Our target was the PUA domain of the probable tRNA pseudouridine synthase B from Haloarcula marismortui: LPRVTIAPSAAREVAEGAPVYAPGVIETGPAEVGDATPEIDSQVVSVTPDGAAVCLGTLVSDPDADSGLVVELDRMLV

We started from this antibody Fv, with every chain numbered sequentially as shown: VH: QVQLVQSGAEVKKPGASVKVSCKASGYTFAMARTHWVRQAPGQGLEWMGWIHPKKDKTNYAQKVQGRVTMTADTSTSTAYMDLRSLRSDDTAVYYCARGQKHHPPDVWGQGTTVTVSS VL: DIVMTQTPLSLSVTPGQPASISCKSSQSLVSPYVNPLLYWYLQKPGQPPQLLIVEVEYRFSGVPDRFSGSGSGTDFTLKISRVEAEDVGIYYCMQGLNGRGTFGQGTKVEIK

In silico complex, binder last:
């Protein structure tokens, strides 16, 4: 799946059921060779900077936005 | 493996320009910020700015605004820092480093020594 | 730009003893939805800086748990619970608010 790397404090909030907001996004795009670029309304995996999976979510806005909701939580993986 | 490899040492006279290169590997260069940080001999770290290649966006420290140009070539995954009108107090080691929005410089190049002397 | 002020500027520590470094910002680093964008680096002699702590308190990958960070608002602290010989170098705090970084002036840590 495409990956969204999130800040450690955002990962803590996601583990408690919060979505990912724009300030919590570190990096987006293909995480591995051959991965698709994330598209709005597609499923993504949110990961820590170390690569540990935190959640499956839906990308709901431009991940490069300055504010607002970016990833809605579908399923926690932690 | 994420790696940044910089060009070699430079010796310049006051009033000249210097262009330092930084070749990236192991990550999607175009989607990351490349920071430039310098350190004068015996002094602390001084942030100079960053470039985001895909967004074609730069952000420069106020102290070097007007004298610095940061560019990138995504086809070679190489960032460049061009500093003009050099002065003796521009003598420093210049580092490039990978960063992201809301994430600090986390992987650093080896540094490039620039010496400005008459 | 935001000024970062470190104290002390130099610290001489007996091996195995704790060390504490303060970093104060000229403006609040509070950010919505995330911890303050306050980071710590170690620069060992002859090496580029290495990242130790992100977002005030989170250790970067591979950083030993003897390093810890804390603070809020304008006042932040790096602690080393038991200083080892490999911890010698210059420690810098850095803020990243609004996409514009600034470093503290550095704290040199030596073994006495």
């Amino acid at each position: 799946l495409p990956r969204v790397t999130i800040a450690p404090s955002a990962a803590r909030e996601v583990a408690e059921g919060a979505p990912v907001y724009a300030p919590g996004v570190i990096e987006t795009g293909p995480a591995e060779v051959g991965d698709a670029t994330p598209e709005i309304d597609s499923q993504v995996v949110s990961v820590t900077p170390d690569g540990a999976a935190v959640c499956l979510g839906t990308l709901v806005s431009d991940p490069d936005a300055d504010s607002g909701l970016v990833v809605e939580l579908d399923r926690m993986l932690v | 493996q994420v790696q940044l490899v910089q060009s070699g040492a430079e010796v310049k006279k006051p009033g000249a320009s210097v262009k330092v290169s930084c070749k990236a590997s192991g990550y999607t260069f175009a989607m990351a910020r490349t920071h430039w940080v310098r350190q004068a001999p015996g002094q602390g770290l001084e942030w100079m700015g960053w470039i985001h290649p895909k967004k074609d966006k730069t952000n420069y420290a106020q102290k070097v605004q007007g004298r610095v140009t940061m560019t990138a070539d995504t086809s070679t995954s190489t960032a460049y820092m061009d500093l003009r009108s050099l002065r003796s107090d521009d003598t420093a080691v210049y580092y490039c480093a990978r960063g992201q929005k809301h994430h600090p410089p986390d992987v650093w190049g080896q540094g490039t020594t620039v010496t400005v002397s008459s | 730009d935001i000024v970062m002020t470190q104290t002390p500027l130099s610290l001489s520590v007996t091996p195995g003893q704790p060390a504490s470094i303060s970093c104060k910002s000229s403006q609040s680093l509070v950010s919505p939805y995330v911890n303050p964008l306050l980071y710590w680096y170690l620069q060992k002699p002859g090496q580029p800086p290495q990242l130790l702590i992100v977002e005030v308190e989170y250790r970067f990958s591979g950083v030993p748990d003897r390093f810890s960070g804390s603070g809020s608002g304008t006042d932040f602290t790096l602690k080393i619970s038991r200083v080892e010989a490999e911890d010698v170098g210059i420690y810098y705090c850095m803020q990243g608010l609004n996409g514009r970084g600034t470093f503290g002036q550095g704290t040199k840590v030596e073994i006495k």

All the structures and binding outcomes that follow were computed by a model, and none was measured.

The first mutant paired two light-chain mutations, E57L/S61T. Light Glu57 formed a salt bridge with target Arg12, while light Ser61 only grazed target Asp50. Predicted affinity was lower than for the starting design, and the model could not place the antibody reliably. Leucine cannot pair with a charge, so the salt bridge was the likelier casualty, though neither mutation was tested alone.

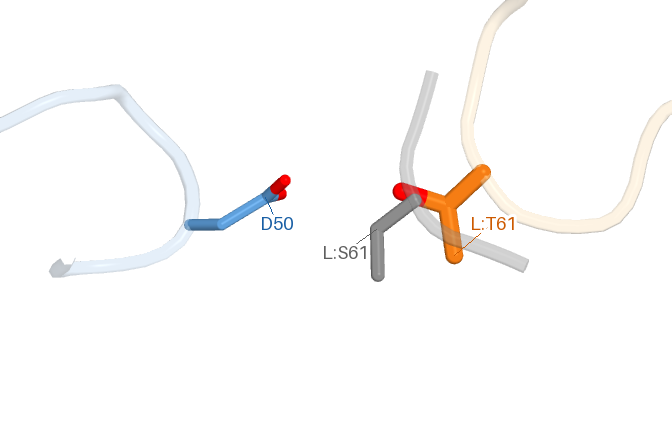
Light S61T beside target Asp50, with the old side chain in gray, the new one in orange and the target in blue. Only one of the repeated predictions is pictured each time, with dashes for its possible hydrogen bonds; only those that persist from model to model count as bonds in the text.

Next came light Y33R/S61D. Light Tyr33 rested against target Tyr21 and Pro23, and light Ser61 again lay near target Asp50. This pair came out behind in the prediction, with no dependable binding geometry. Removing a ring from between two other rings could have been costly, as could putting an aspartate near another aspartate.

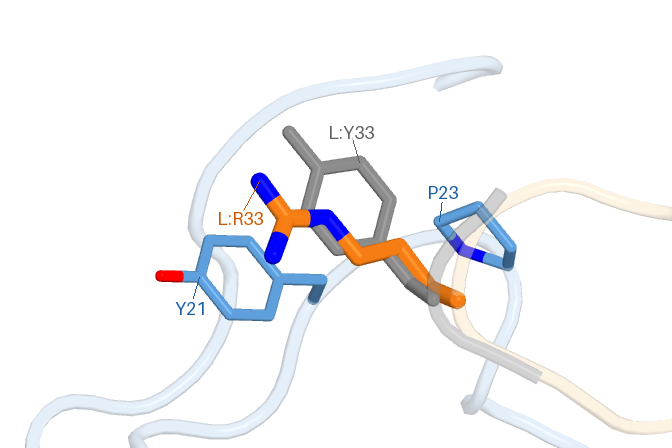
Light Y33R with target Tyr21 and Pro23.

Heavy K101D was then combined with light N35L. The lysine hydrogen-bonded to the backbone of target Asp64 and Ala65, and the asparagine lay against target Ser9, sharing a backbone hydrogen bond with it. The result was a predicted loss, and the complex became uncertain. Aspartate cannot donate hydrogen bonds as lysine does and might have repelled target Asp64, but the leucine may have shared the blame.

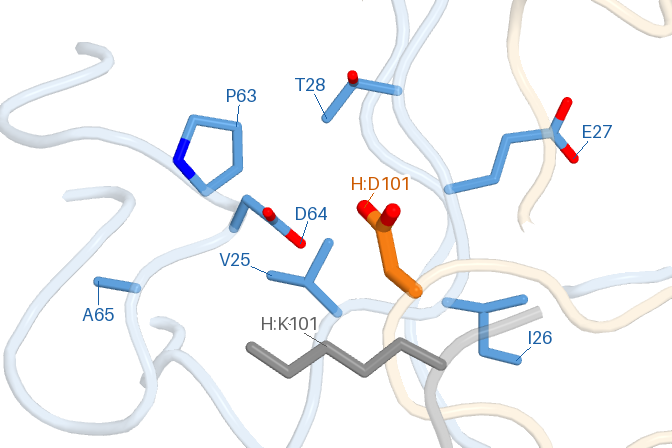
Heavy K101D with target Val25 to Thr28 and Pro63 to Ala65.

Heavy K55R changed a CDR-H2 lysine that just reached target Asp64. Predicted binding was weaker, so the starting design stayed in place. No trustworthy structure emerged, and so faint a contact did not explain why a swap that kept the charge should matter.

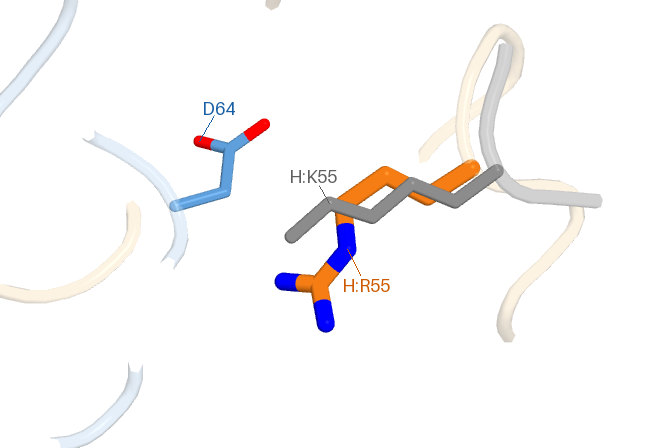
Heavy K55R beside target Asp64.

In CDR-H3, heavy H102N replaced a histidine that leaned on target Pro23 and hydrogen-bonded to its backbone. Predicted affinity was far higher, and this became the best design so far. The asparagine bonded to the backbone of both Pro23 and Val25 on the target. Its compact amide can donate and accept hydrogen bonds, and it probably matched this exposed main chain better than the ring had.

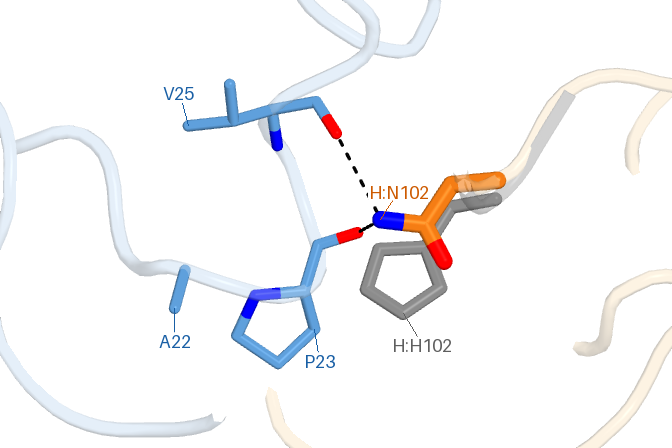
Heavy H102N with target Ala22, Pro23 and Val25.

On that background, heavy N102L exchanged the asparagine, with its bonds to target Pro23 and Val25, for leucine. The mutant came out far behind in the prediction and had no well-defined placement. Leucine is about the same size but has no polar group, which suggested that hydrogen bonding mattered more here than filling space.

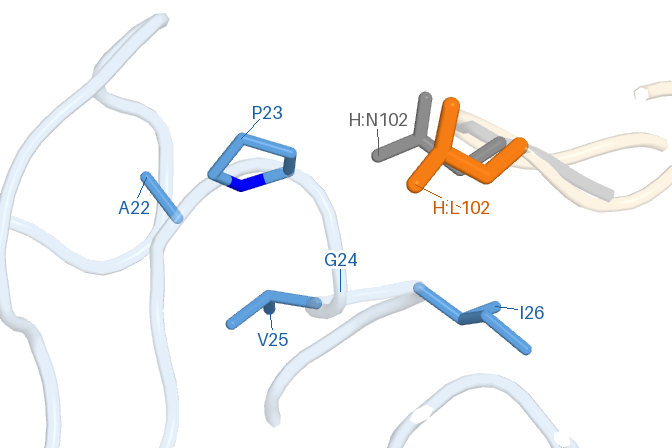
Heavy N102L with target Ala22 to Ile26.

Light Y58Q altered a CDR-L2 tyrosine that covered target Pro8, Ser9 and Arg12 and hydrogen-bonded to the arginine. This mutation was expected to hurt. Glutamine kept only the Pro8 contact. Although heavy Lys55 and Lys101 picked up contacts, light Tyr33 left target Pro23 and light Glu55 lost its bond to the backbone of target Ser9. The broad ring had apparently helped seat the light chain against this helix.

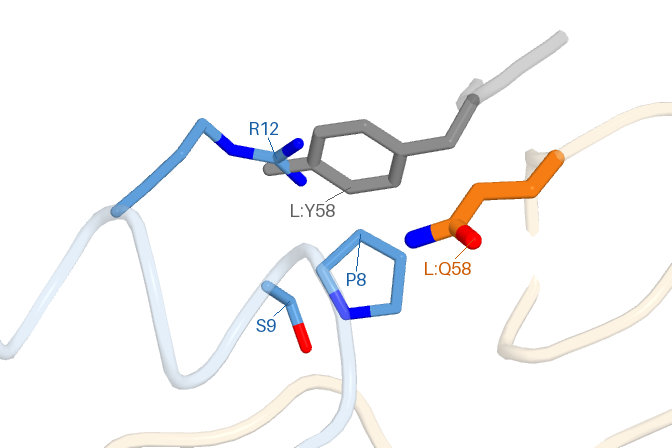
Light Y58Q with target Pro8, Ser9 and Arg12.

Nearby in the framework, light V54Y enlarged a valine that only brushed target Pro8. Predicted affinity hardly moved, and the valine was kept. The tyrosine did settle onto Pro8, and heavy Lys55 and Lys101 gained contacts, but light Tyr33 again came away from target Pro23. The gains and the loss may have cancelled.

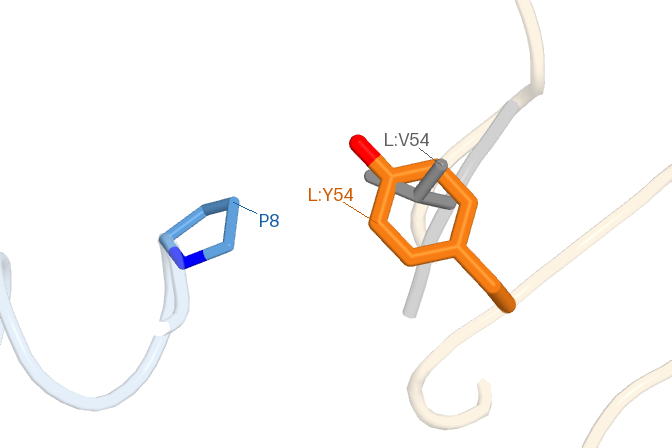
Light V54Y beside target Pro8.

Heavy H103S shortened a histidine lying against target Ile26 and Pro49. It came out level in the prediction and was not carried forward. Serine still touched Ile26 but no longer Pro49, while heavy Lys55 gained contact with target Asp64. The ring at this position therefore seemed to contribute little.

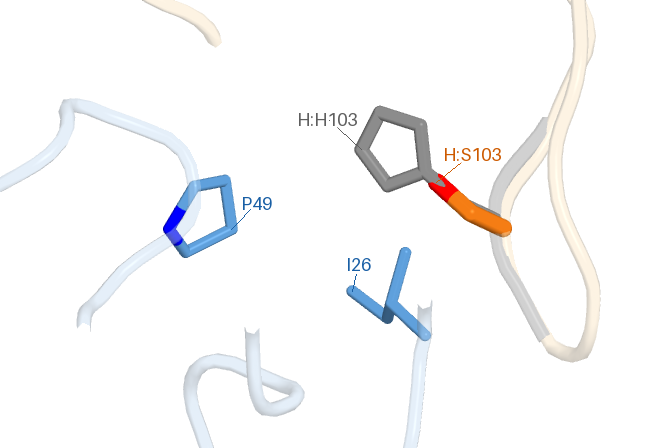
Heavy H103S with target Ile26 and Pro49.

In the same loop, heavy Q100H replaced a glutamine that sat against target Ile26 and Glu27. Predicted binding was weaker. Histidine kept both contacts and added a hydrogen bond to Glu27, but heavy Lys101 and Asn102 lost their bonds to the backbone of target Ala65 and Val25, respectively. The new bond had probably come at the expense of its neighbors.

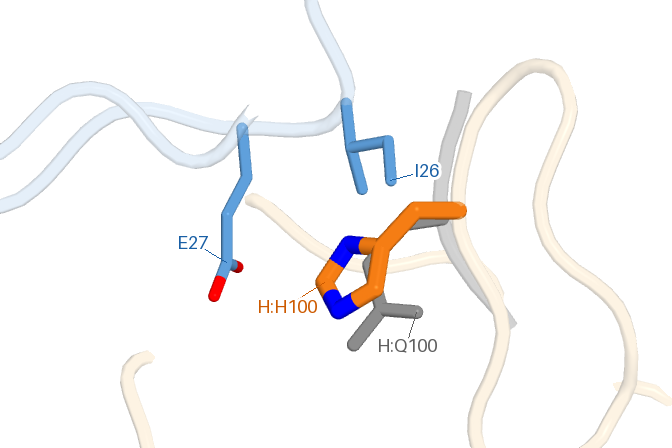
Heavy Q100H with target Ile26 and Glu27.

Over in CDR-H1, heavy M31Y changed a methionine that had no consistent contact with the target. This gave a predicted gain, and the mutant took over as the best design so far. The tyrosine lay on target Gly29 and Pro30. Heavy Thr28 also engaged target Pro30 and Glu32, and heavy Lys55 formed a salt bridge with target Glu27. Glycine and proline offer a ring a good surface to lie on, and widening the interface over them likely explained the gain.

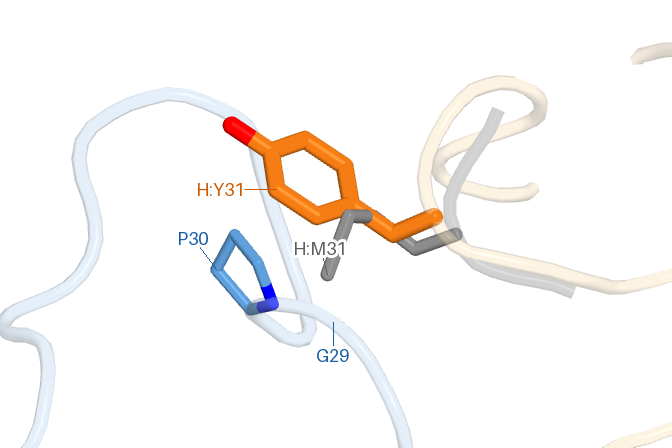
Heavy M31Y with target Gly29 and Pro30.

With that tyrosine in place came heavy Q100F, at a glutamine now touching target Ile26, Glu27 and Thr28. The predicted loss was large. Phenylalanine reached only Ile26 and Glu27. Heavy Lys101 gained a bond to the backbone of target Pro63, but the new contacts of heavy Thr28 and the salt bridge from heavy Lys55 disappeared. A wholly nonpolar ring beside target Glu27 may have disturbed that polar arrangement.

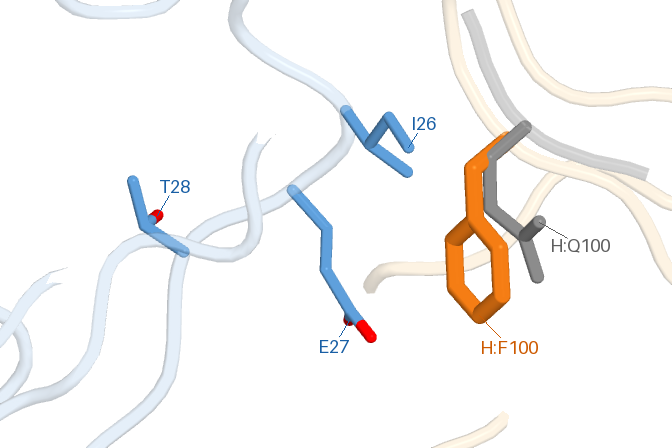
Heavy Q100F with target Ile26, Glu27 and Thr28.

The next mutant joined heavy Q100Y, at the same glutamine, with light S31R, at a serine that skimmed target Pro23. It came out ahead in the prediction, and both mutations entered the best design so far. The tyrosine kept contact with target Ile26, Glu27 and Thr28, while the arginine lay along Pro23 and hydrogen-bonded to its backbone. Light Val34 also reached target Ala10, though heavy Lys55 lost its packing against target Asp64. Tyrosine's hydroxyl may have suited the site better than a bare ring, or the arginine may have supplied the whole benefit. We could not separate the two.

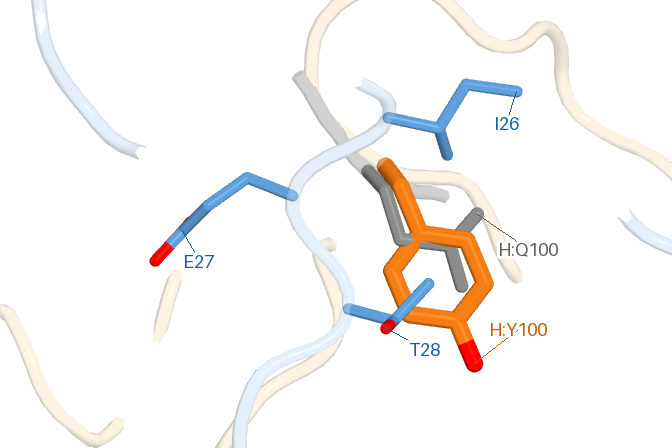
Heavy Q100Y with target Ile26, Glu27 and Thr28.

Light V34I/E55Y changed a valine touching target Ala10 and Pro23, together with a glutamate that hydrogen-bonded to both the backbone and the side chain of target Ser9. Predicted affinity was far lower, and the model no longer settled on a complex. A carboxylate suits the exposed backbone amides near the start of a helix, so tyrosine was probably a poor substitute, though the larger isoleucine could also have caused crowding.

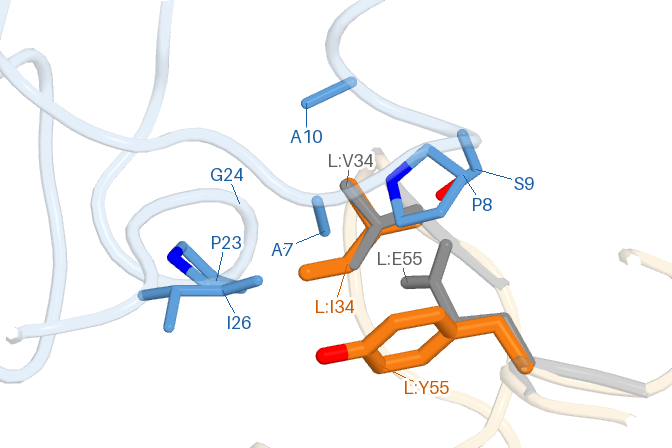
Light V34I/E55Y laid onto the earlier design's pose, with target Ala7 to Ala10, Pro23, Gly24 and Ile26.

Heavy T28Y enlarged a threonine that by now made only glancing contact with target Pro30 through Val33. Predicted binding was essentially unchanged, so the threonine stayed. The tyrosine spread over target Pro30, Glu32 and Val33, while heavy Tyr100 lost contact with target Glu27. Extra packing at the rim may simply have been traded for packing nearer the center.

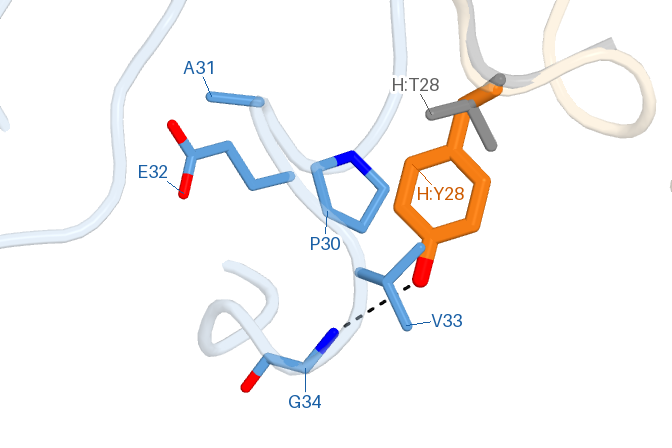
Heavy T28Y with target Pro30 to Gly34.

Back in CDR-H3, heavy K101H/N102F changed two neighbors. The lysine now formed salt bridges with target Asp64 and Asp66 and bonded to the Asp64 backbone, and the asparagine held the backbone of target Pro23 and Val25. The pair was expected to hurt badly, and it yielded no reliable structure. Phenylalanine, like leucine earlier, has no side-chain hydrogen bonds to offer, and histidine is mostly uncharged, so either or both could have been responsible.

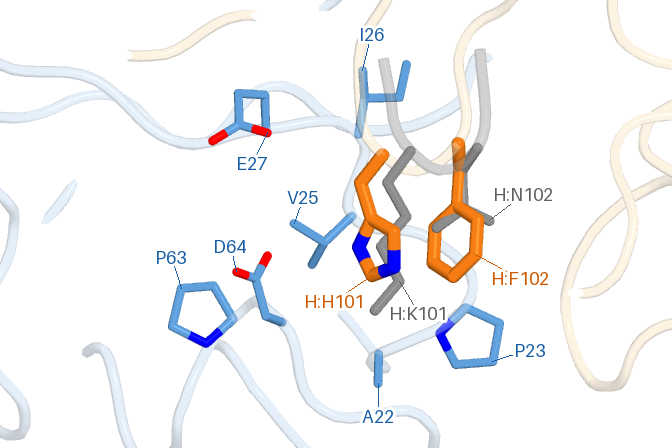
Heavy K101H/N102F with target Ala22, Pro23, Val25 to Glu27, Pro63 and Asp64.

Light E55V changed only the glutamate that bonded to target Ser9. Predicted binding was much weaker, and the antibody's position was again unresolved. Because light Val34 was untouched this time, the loss traced to position 55 itself, most likely to the missing hydrogen bonds.

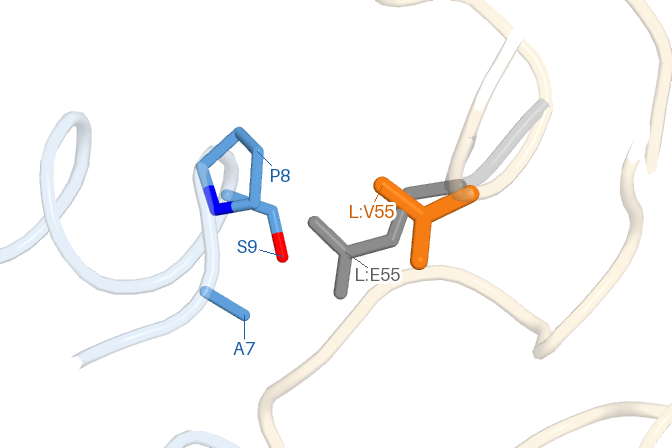
Light E55V laid onto the earlier design's pose, with target Ala7, Pro8 and Ser9.

Light Y33V trimmed the tyrosine that rested on target Tyr21 and Pro23. It came out behind the best design so far in the prediction. Valine still touched Tyr21 but lost Pro23, presumably because it was too short to span both.

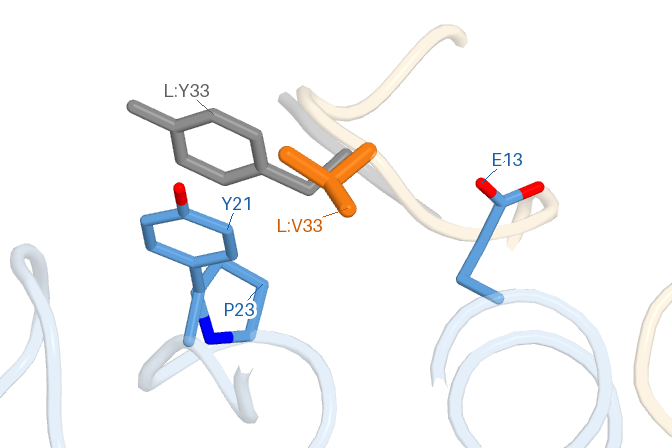
Light Y33V with target Glu13, Tyr21 and Pro23.

The best design overall thus carried heavy M31Y/Q100Y/H102N and light S31R. Its interface was modelled with confidence, and its predicted affinity was far higher than at the start. This was its sequence: VH: QVQLVQSGAEVKKPGASVKVSCKASGYTFAYARTHWVRQAPGQGLEWMGWIHPKKDKTNYAQKVQGRVTMTADTSTSTAYMDLRSLRSDDTAVYYCARGYKNHPPDVWGQGTTVTVSS VL: DIVMTQTPLSLSVTPGQPASISCKSSQSLVRPYVNPLLYWYLQKPGQPPQLLIVEVEYRFSGVPDRFSGSGSGTDFTLKISRVEAEDVGIYYCMQGLNGRGTFGQGTKVEIK

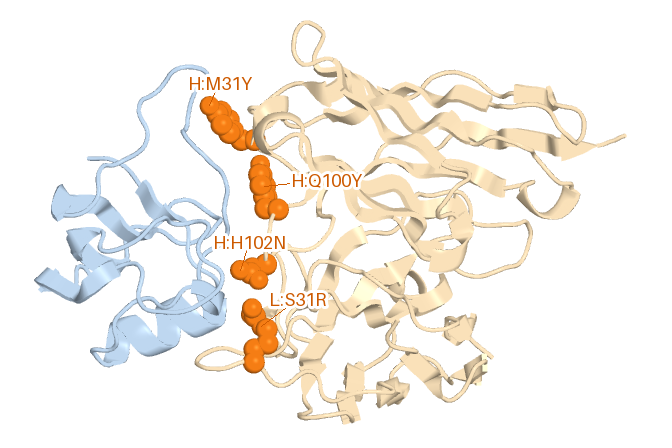
The whole final complex, with the target in pale blue, the antibody in pale orange and the side chains that differ from the start as orange spheres.

So what did this target want from a binder? Above all, the predictions favored polar side chains matched to its backbone: asparagine at heavy 102 for target Pro23 and Val25, and glutamate at light 55 for target Ser9. They also favored keeping lysines at heavy 55 and 101, facing the target's acidic Glu27, Asp64 and Asp66, although position 101 was only ever changed alongside another.

Around those polar contacts, the predictions favored tyrosines lying on the target's prolines: heavy 31 on Pro30, light 33 on Pro23 and neighboring Tyr21, and light 58 on Pro8. Tyrosine at heavy 100 and arginine at light 31 were favored as a pair.

The predictions argued against nonpolar side chains at heavy 102 or light 55, smaller ones at light 33 or 58, arginine at heavy 55, and histidine or phenylalanine at heavy 100. Extra rings at light 54 and heavy 28 made no clear difference. A new contact was worth little, it seemed, when it loosened the hydrogen bonds and ring packing already in place.